Researcher: The site on this DUF982 domain-containing protein, from the Rhizobium/Agrobacterium group, mixes exposed hydrophobic side chains with charged ones across helices and loops. How does a nanobody cover the greasy parts while satisfying the charges?

The target is: MTSDVTEANDAVWSSPVRVRVGYGFPETIRGPREALEYLNWRWPVREGTYYIKALKECAACLQRKLPLENVRETFVLASIEAKMLN

The starting nanobody is: QVQLQESGGGLVQPGGSLRLSCAASGDISNVIFMGWYRQAPGHQRELVAVKLGDGSTYYTESVKGRFTISRDNARKMVYLQMNSLKPEDTAVYYCNAYIERLVGGRREEFDYWGQGTQVTVSS

Co-folded model of the target and the binder:
């Protein structure tokens, strides 16, 4: 029984983003909610142009104010900036 | 292990074009991304353009539509074609490679940088 296929704040990107912190295994980030959690609680450095932009855009996307895939691009750039992209 | 050497910088008038080249030596078979950063006097080094191992490309907003990153794997070269240059593009441009290797059975990342090439855009 599929009671909930998609909710606004559970929206997912067409292509997930893979990140890795230190020597751990890669983790898959599927959308803005997971990205925001990572940015808030697991990001190695709480500074940088794309870090700040990604925080704002992920939050705005969850309020349906920004296109989902544009926010993905910003999160990828934040991941490159932080050397987390895998 | 990996050495990066930039070339192609110089003085150019606004609206002009330059092509930067970055020659890599060493093992670049497991590139996570390669790209270009720049640093103007009094500013932090900033991302300009990157190309990921899967071929996808990303650009900072101020250069979209004007700059193009490309890679020649056979020659171990990365290029930055810079068109419609503006005085705000004046900076030292650095080639960067972020590479994954297995070291003792563990995945490790290595961050390599070139020495930089000066680009000056002035009337």
């Amino acid at each position: 029984m599929t009671s909930d296929v998609t909710e606004a704040n559970d929206a997912v990107w067409s292509s997930p983003v893979r990140v890795r912190v230190g020597y751990g295994f890669p983790e898959t980030i599927r959308g803005p909610r997971e990205a925001l959690e990572y940015l808030n609680w697991r990001w190695p450095v709480r500074e940088g142009t794309y870090y700040i932009k990604a925080l704002k855009e992920c939050a705005a996307c969850l309020q349906r104010k920004l296109p989902l895939e544009n926010v993905r691009e910003t999160f990828v750039l934040a991941s490159i900036e932080a050397k987390m992209l895998n | 292990q990996v050495q990066l050497q930039e070339s192609g910088g110089g003085l150019v008038q606004p609206g002009g074009s330059l092509r930067l080249s970055c020659a890599a030596s060493g093992d670049i078979s497991n590139v996570i991304f390669m790209g270009w950063y720049r640093q103007a006097p009094g500013h932090q080094r900033e991302l300009v353009a990157v190309k990921l191992g899967d071929g996808s490309t990303y650009y900072t907003e101020s250069v979209k539509g004007r700059f193009t990153i490309s890679r020649d794997n056979a020659r171990k070269m990365v290029y930055l074609q810079m068109n419609s240059l503006k005085p705000e593009d004046t900076a030292v441009y650095y080639c960067n490679a972020y590479i994954e290797r297995l070291v003792g059975g563990r995945r490790e990342e290595f961050d390599y940088w070139g020495q930089g090439t000066q680009v000056t855009v002035s009337s």

Modeller: Every structure and outcome here is computed, and none rests on a binding measurement. Numbering runs sequentially along each chain, with no antibody scheme. At the start, the binder's CDR2 and nearby framework lie against the target's helical residues, including Glu73, Val76, Leu77 and Ile80. CDR1 meets Ile80 and Asn86, while CDR3 reaches the target's loop residues Arg20, Tyr23 and Lys83.

Researcher: Does R107Y, in CDR3, bind more tightly or more loosely than the starting design?

Modeller: Neither; it is predicted to bind about as well. The binder's Arg107 makes a backbone hydrogen bond to the target's Arg20 but puts two positive charges close together. Tyrosine removes that repulsion yet hardly reaches Arg20, so gain and loss may cancel. Arg107 stays.

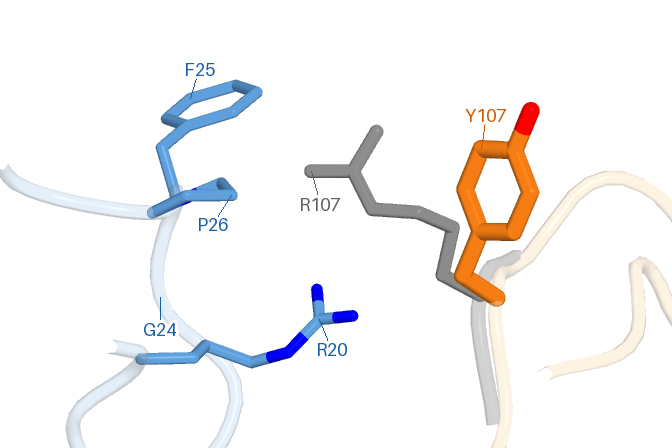
R107Y near target Arg20 and Phe25, with the old side chain gray, the new one orange and target residues blue. Dashes in these pictures mark polar contacts in a single prediction; a bond that most other predictions lack is treated as absent in the text.

Researcher: What does E109D, also in CDR3, do to target engagement?

Modeller: Probably nothing, by the prediction. The shorter aspartate keeps the salt bridge that glutamate makes to the target's Arg20, suggesting that either acid can reach. Elsewhere, the binder's Ile32 loses its packing on Asn86 at no evident cost. Glu109 stays.

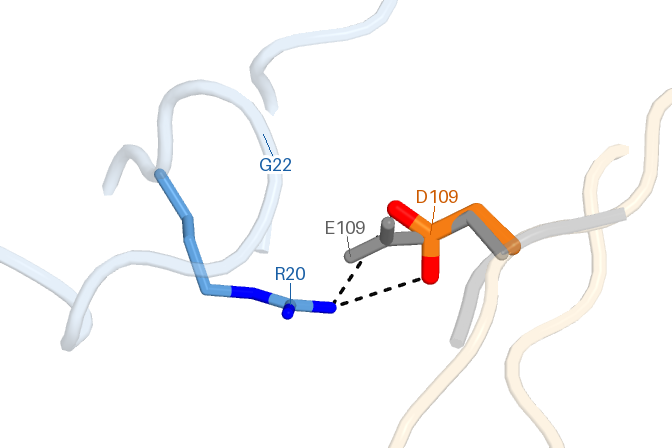
E109D with target Arg20 and Gly22.

Researcher: Is binding preserved with Y98R in CDR3?

Modeller: No, predicted binding falls sharply. The binder's Tyr98 lies against the target's Lys83 and hydrogen-bonds to its backbone. With arginine, the complex cannot be placed reliably. Trading a ring for a positive charge beside a lysine is a plausible cause.

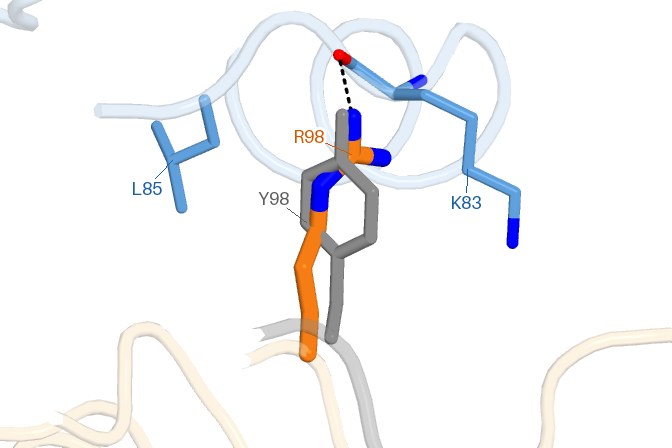
Y98R with target Lys83 and Leu85.

Researcher: Is Y58R, in CDR2, tighter or looser?

Modeller: Much looser, as modelled. The binder's Tyr58 covers Glu73, Val76 and Leu77 on the target helix. Arginine might in principle pair with Glu73, but no dependable binding mode emerges. A flexible, charged chain probably covers the two hydrophobic residues poorly.

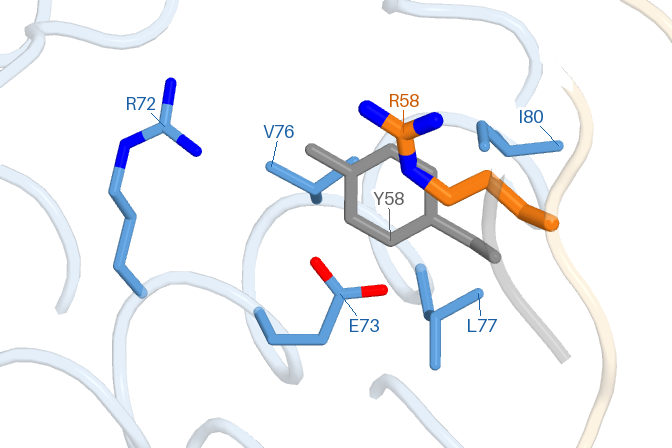
Y58R with target Arg72, Glu73, Val76 and Leu77.

Researcher: What follows from F33L in CDR1?

Modeller: Far weaker predicted engagement. The binder's Phe33 rests on the target's Ile80, whereas the leucine mutant has no well-defined docking. Leucine is also hydrophobic, so the loss may lie in the ring's size or flat shape.

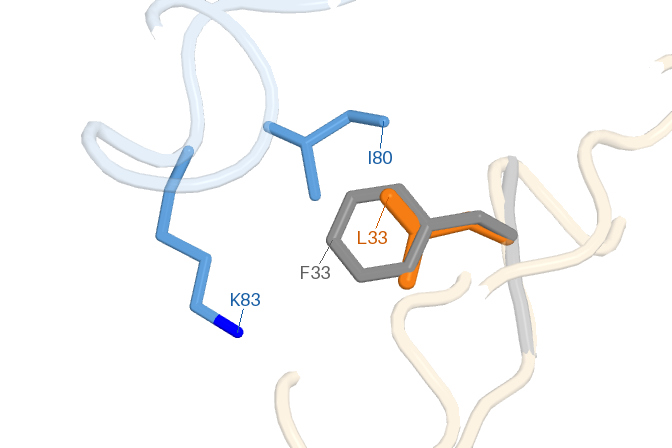
F33L, overlaid on the earlier design's pose, with target Ile80 and Lys83.

Researcher: Does binding survive F33D?

Modeller: It is predicted to be reduced. Aspartate replaces the ring on the target's Ile80 with a small charged group, and the placement becomes uncertain. Lost hydrophobic cover is a likely reason, though the contacts cannot explain why this costs less than leucine does.

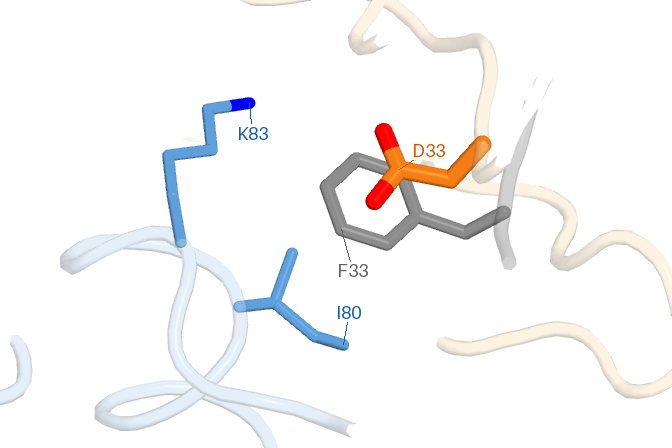
F33D with target Ile80 and Lys83.

Researcher: Does N96R, at the base of CDR3, tighten or loosen binding?

Modeller: The prediction is a large loosening. The binder's Asn96 hydrogen-bonds to the target's Lys83, and the arginine mutant finds no convincing fit. A long, positive side chain may both crowd and repel the lysine. The starting design remains the running best.

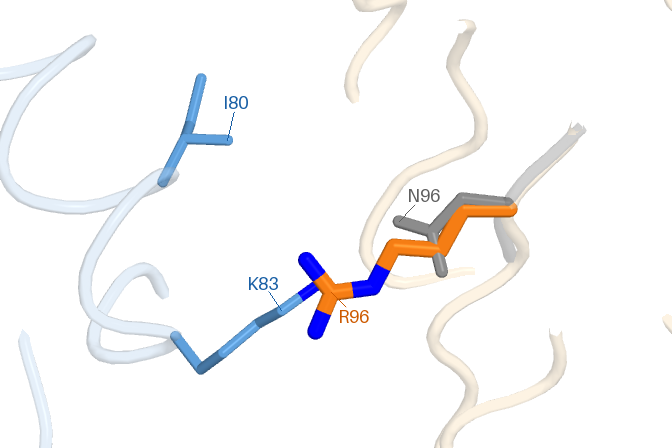
N96R, overlaid on the earlier design's pose, with target Ile80 and Lys83.

Researcher: What is the consequence of L52V in CDR2?

Modeller: Stronger predicted engagement, so this mutant becomes the running best. Both leucine and valine sit against the target's Leu85, and the contacts alone do not explain the gain. The shorter, more rigid valine may simply fit more comfortably.

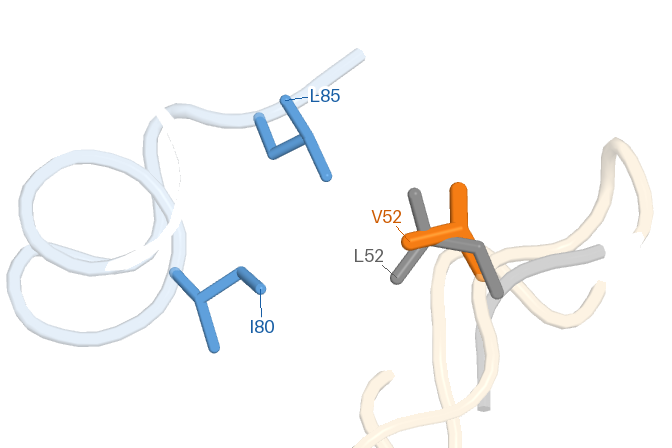
L52V with target Ile80 and Leu85.

Researcher: With Val52 carried forward, is binding preserved in Y98D?

Modeller: No, it is predicted to be greatly reduced. Aspartate could complement the target's Lys83, yet tyrosine's packing and backbone hydrogen bond give way to an unresolved arrangement. Since both charges fare badly, the missing ring is probably the common cause.

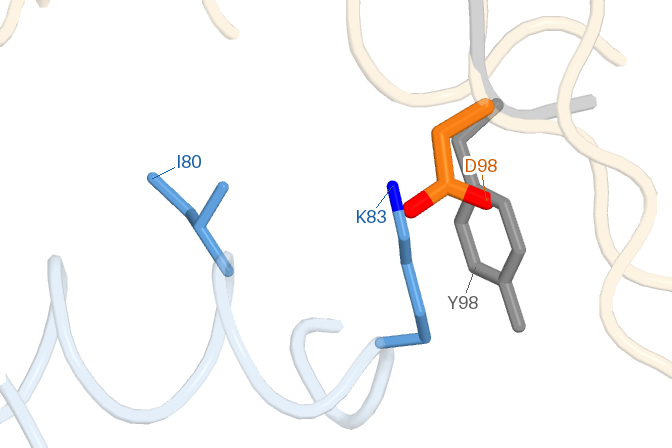
Y98D, overlaid on the earlier design's pose, with target Ile80 and Lys83.

Researcher: Is Y58E tighter or looser than the running best?

Modeller: Far looser, in the prediction. In the running best, Tyr58 also hydrogen-bonds to the target's Arg72 while covering Glu73, Val76 and Leu77. The glutamate mutant cannot be positioned with confidence. Any attraction to Arg72 is perhaps outweighed by lost packing and the nearby negative Glu73.

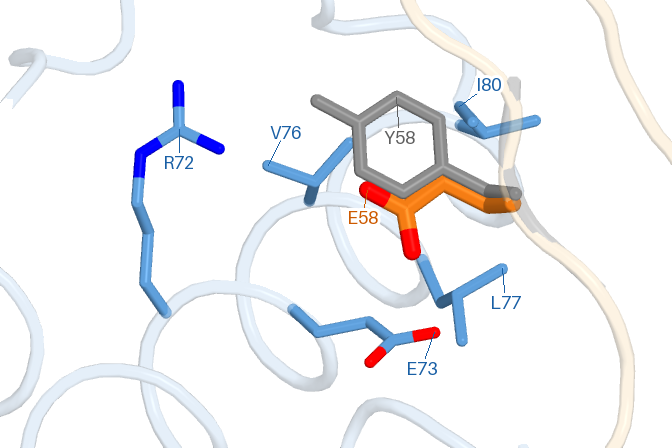
Y58E, overlaid on the earlier design's pose, with target Arg72, Glu73, Val76 and Leu77.

Researcher: How does F33M affect engagement?

Modeller: It is expected to weaken it greatly. Phenylalanine's contact with the target's Ile80 gives way to no trustworthy complex. Methionine is long and hydrophobic but flexible, which again suggests that this position benefits from a broad, rigid ring.

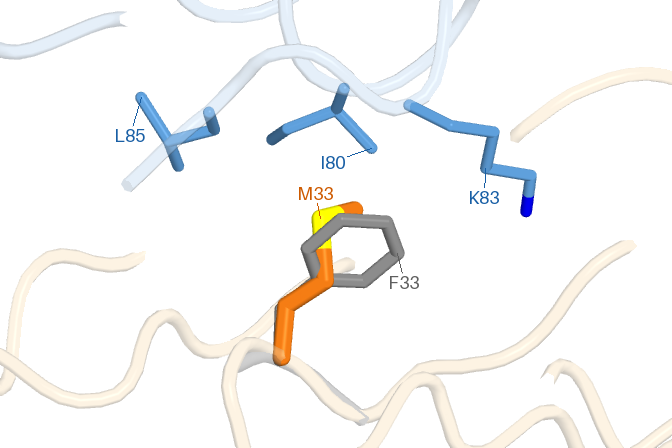
F33M, overlaid on the earlier design's pose, with target Ile80, Lys83 and Leu85.

Researcher: Does binding hold up with V50T in CDR2?

Modeller: No, modelled binding declines. The binder's Val50 nestles against the target's Ile80, which threonine only grazes. The two are nearly the same shape, so swapping a methyl for a hydroxyl beside a hydrophobic partner is the likely cost.

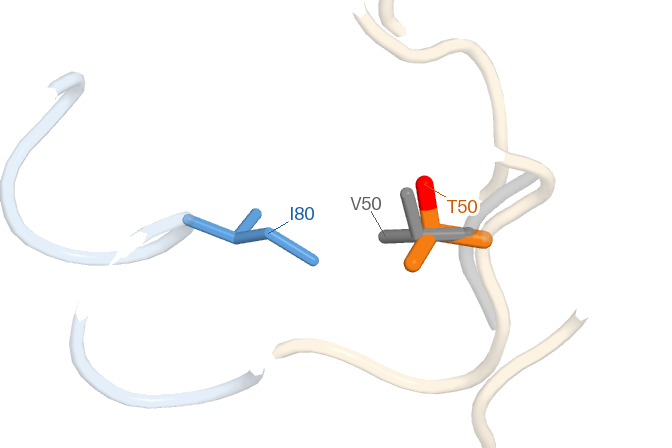
V50T with target Ile80.

Researcher: Does Y58L bind more tightly or more loosely?

Modeller: Much more loosely, as computed. Leucine could suit the target's Val76 and Leu77, but it lacks tyrosine's reach and its hydroxyl for Arg72, and no reliable placement results. Positive, negative and aliphatic replacements all fare badly, suggesting that tyrosine's combination of ring and polar tip matters.

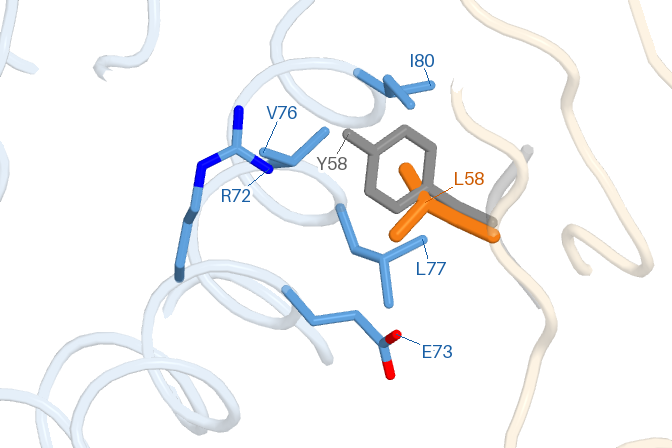
Y58L with target Arg72, Glu73, Val76 and Leu77.

Researcher: What should we expect from F33W?

Modeller: Stronger engagement is predicted, and this is the new running best. Where phenylalanine meets only the target's Ile80, tryptophan spreads over Ile80, Lys83 and Leu85. The binder's Tyr98 loses its hydrogen bond to the Lys83 backbone, but the wider aromatic cover apparently outweighs that.

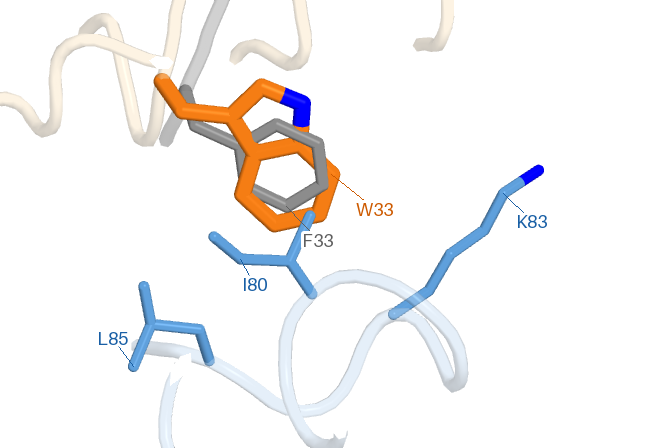
F33W with target Ile80, Lys83 and Leu85.

Researcher: With Val52 and Trp33 in place, is binding preserved in I99L, in CDR3?

Modeller: Yes, essentially preserved in the prediction. Neither isoleucine nor leucine makes lasting contact with the target here, so exchanging the isomers plausibly leaves the interface alone. Ile99 stays.

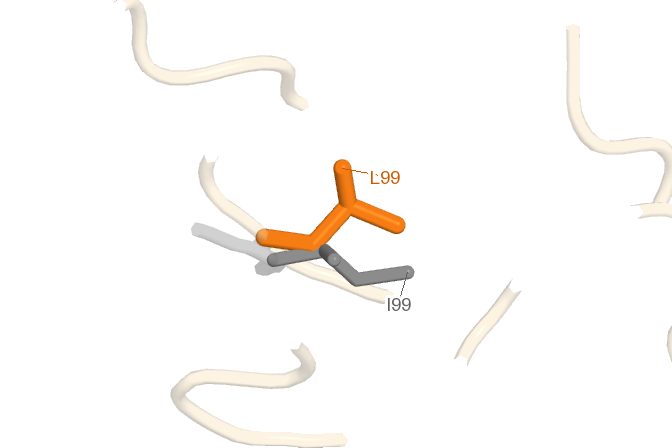
I99L, with no target residue close enough to be drawn.

Researcher: Is I32L, in CDR1, tighter or looser than the running best?

Modeller: Tighter, as modelled, and it becomes the running best. Both isoleucine and leucine merely brush the target's Leu85 and Asn86. The new contact is elsewhere, with the binder's Arg107 now resting against Arg20. The benefit may be indirect, through how the loops settle, but the local contacts do not account for it.

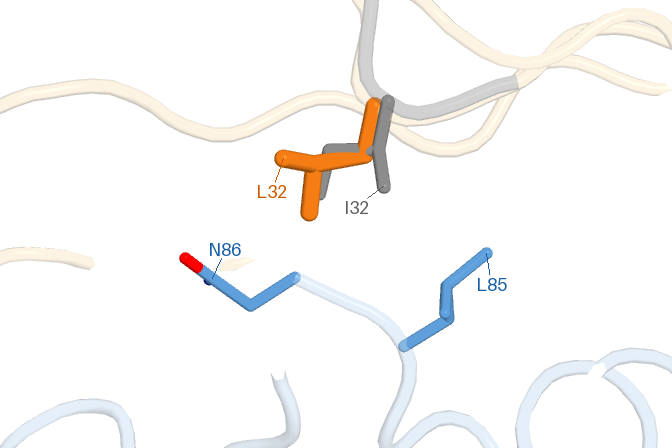
I32L with target Leu85 and Asn86.

Researcher: What does L32A then do to engagement?

Modeller: It probably weakens it, according to the prediction. Alanine gives up even leucine's light touch on the target's Leu85 and Asn86. Some bulk seems useful here, either at the rim of the interface or in supporting CDR1. Leu32 stays.

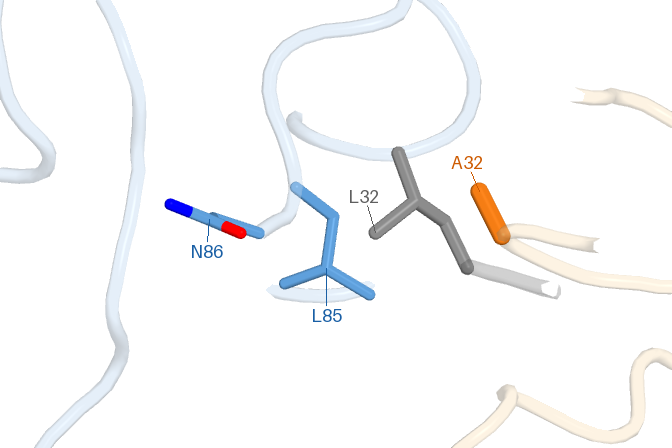
L32A with target Leu85 and Asn86.

Researcher: Is binding maintained with Y98W?

Modeller: No, predicted binding is lower, though the drop is smaller than with either charged substitution. Tryptophan lies against the target's Lys83 just as tyrosine does, so the contacts leave the loss unexplained. A ring seems to help, but the larger one may fit less well.

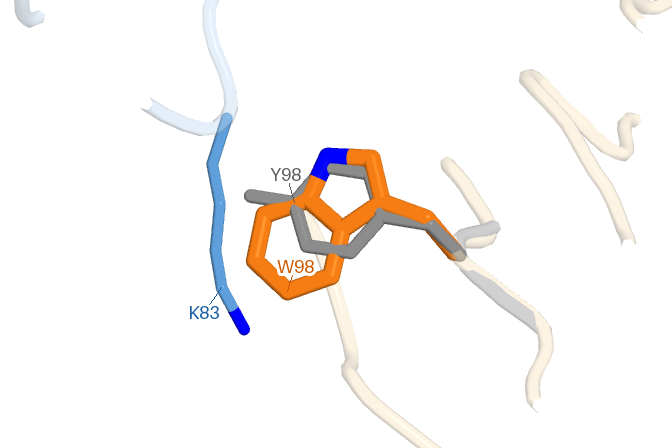
Y98W with target Lys83.

Researcher: Does V52N tighten or loosen binding?

Modeller: It is predicted to loosen it greatly. Valine sits against the target's Leu85, while asparagine scarcely meets it. The binder also loses Tyr58's packing on Glu73 and a salt bridge from its Glu100 to Arg20. A polar amide at this hydrophobic spot may unsettle the wider interface.

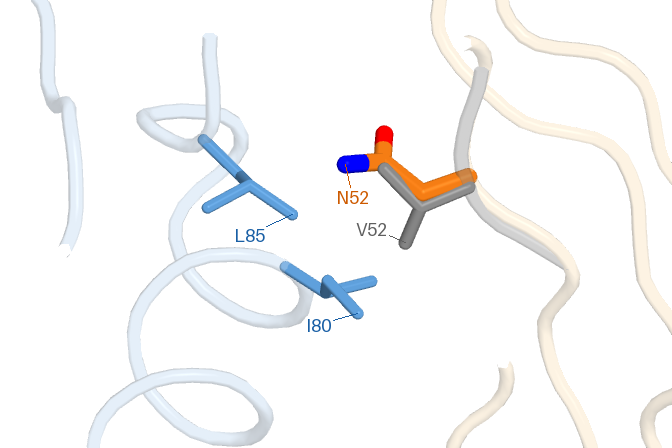
V52N with target Ile80 and Leu85.

Researcher: Which design comes out best overall?

Modeller: The one carrying L52V, F33W and I32L. It is predicted to bind far better than the start, with a confidently modelled interface.

Its sequence is: QVQLQESGGGLVQPGGSLRLSCAASGDISNVLWMGWYRQAPGHQRELVAVKVGDGSTYYTESVKGRFTISRDNARKMVYLQMNSLKPEDTAVYYCNAYIERLVGGRREEFDYWGQGTQVTVSS

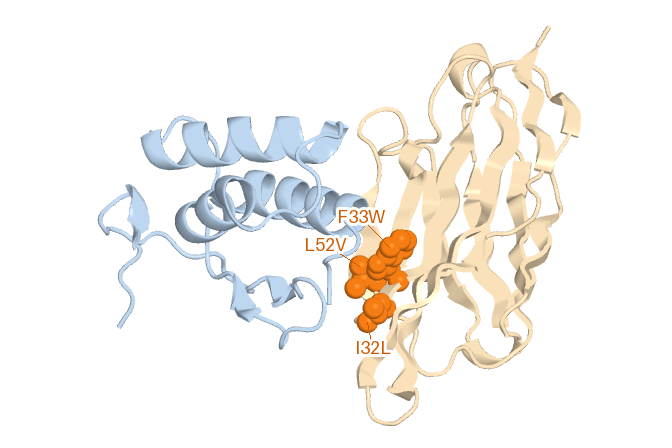
The whole final complex, with the target pale blue, the binder pale orange and the side chains that differ from the start as orange spheres.

Researcher: What does this target want from a binder?

Modeller: The predictions favor close hydrophobic cover of the target's Ile80 and Leu85. That means a large aromatic at binder position 33, tryptophan being the best tried, and compact valines at 50 and 52. They favor Tyr58 across Glu73, Val76 and Leu77, with its hydrogen bond to Arg72, and Tyr98 against Lys83. At the rim, position 32 does best with leucine.

Around that core, the final model pairs the binder's Glu100 and Glu109 with Arg20, Asp111 with Lys83, and Lys64 with Glu73. The binder's framework adds Leu47 on Leu77 and a hydrogen bond from Thr60 to Tyr50. Of these binder positions, only 109 is tested, and it accepts either acid. Positions 99 and 107 also tolerate the substitutions tried.

The predictions argue against replacing the rings at 33, 58 or 98 with non-aromatic side chains, even when a new charge looks complementary. They also disfavor polar groups at 50 and 52, arginine at 96, alanine at 32 and tryptophan at 98.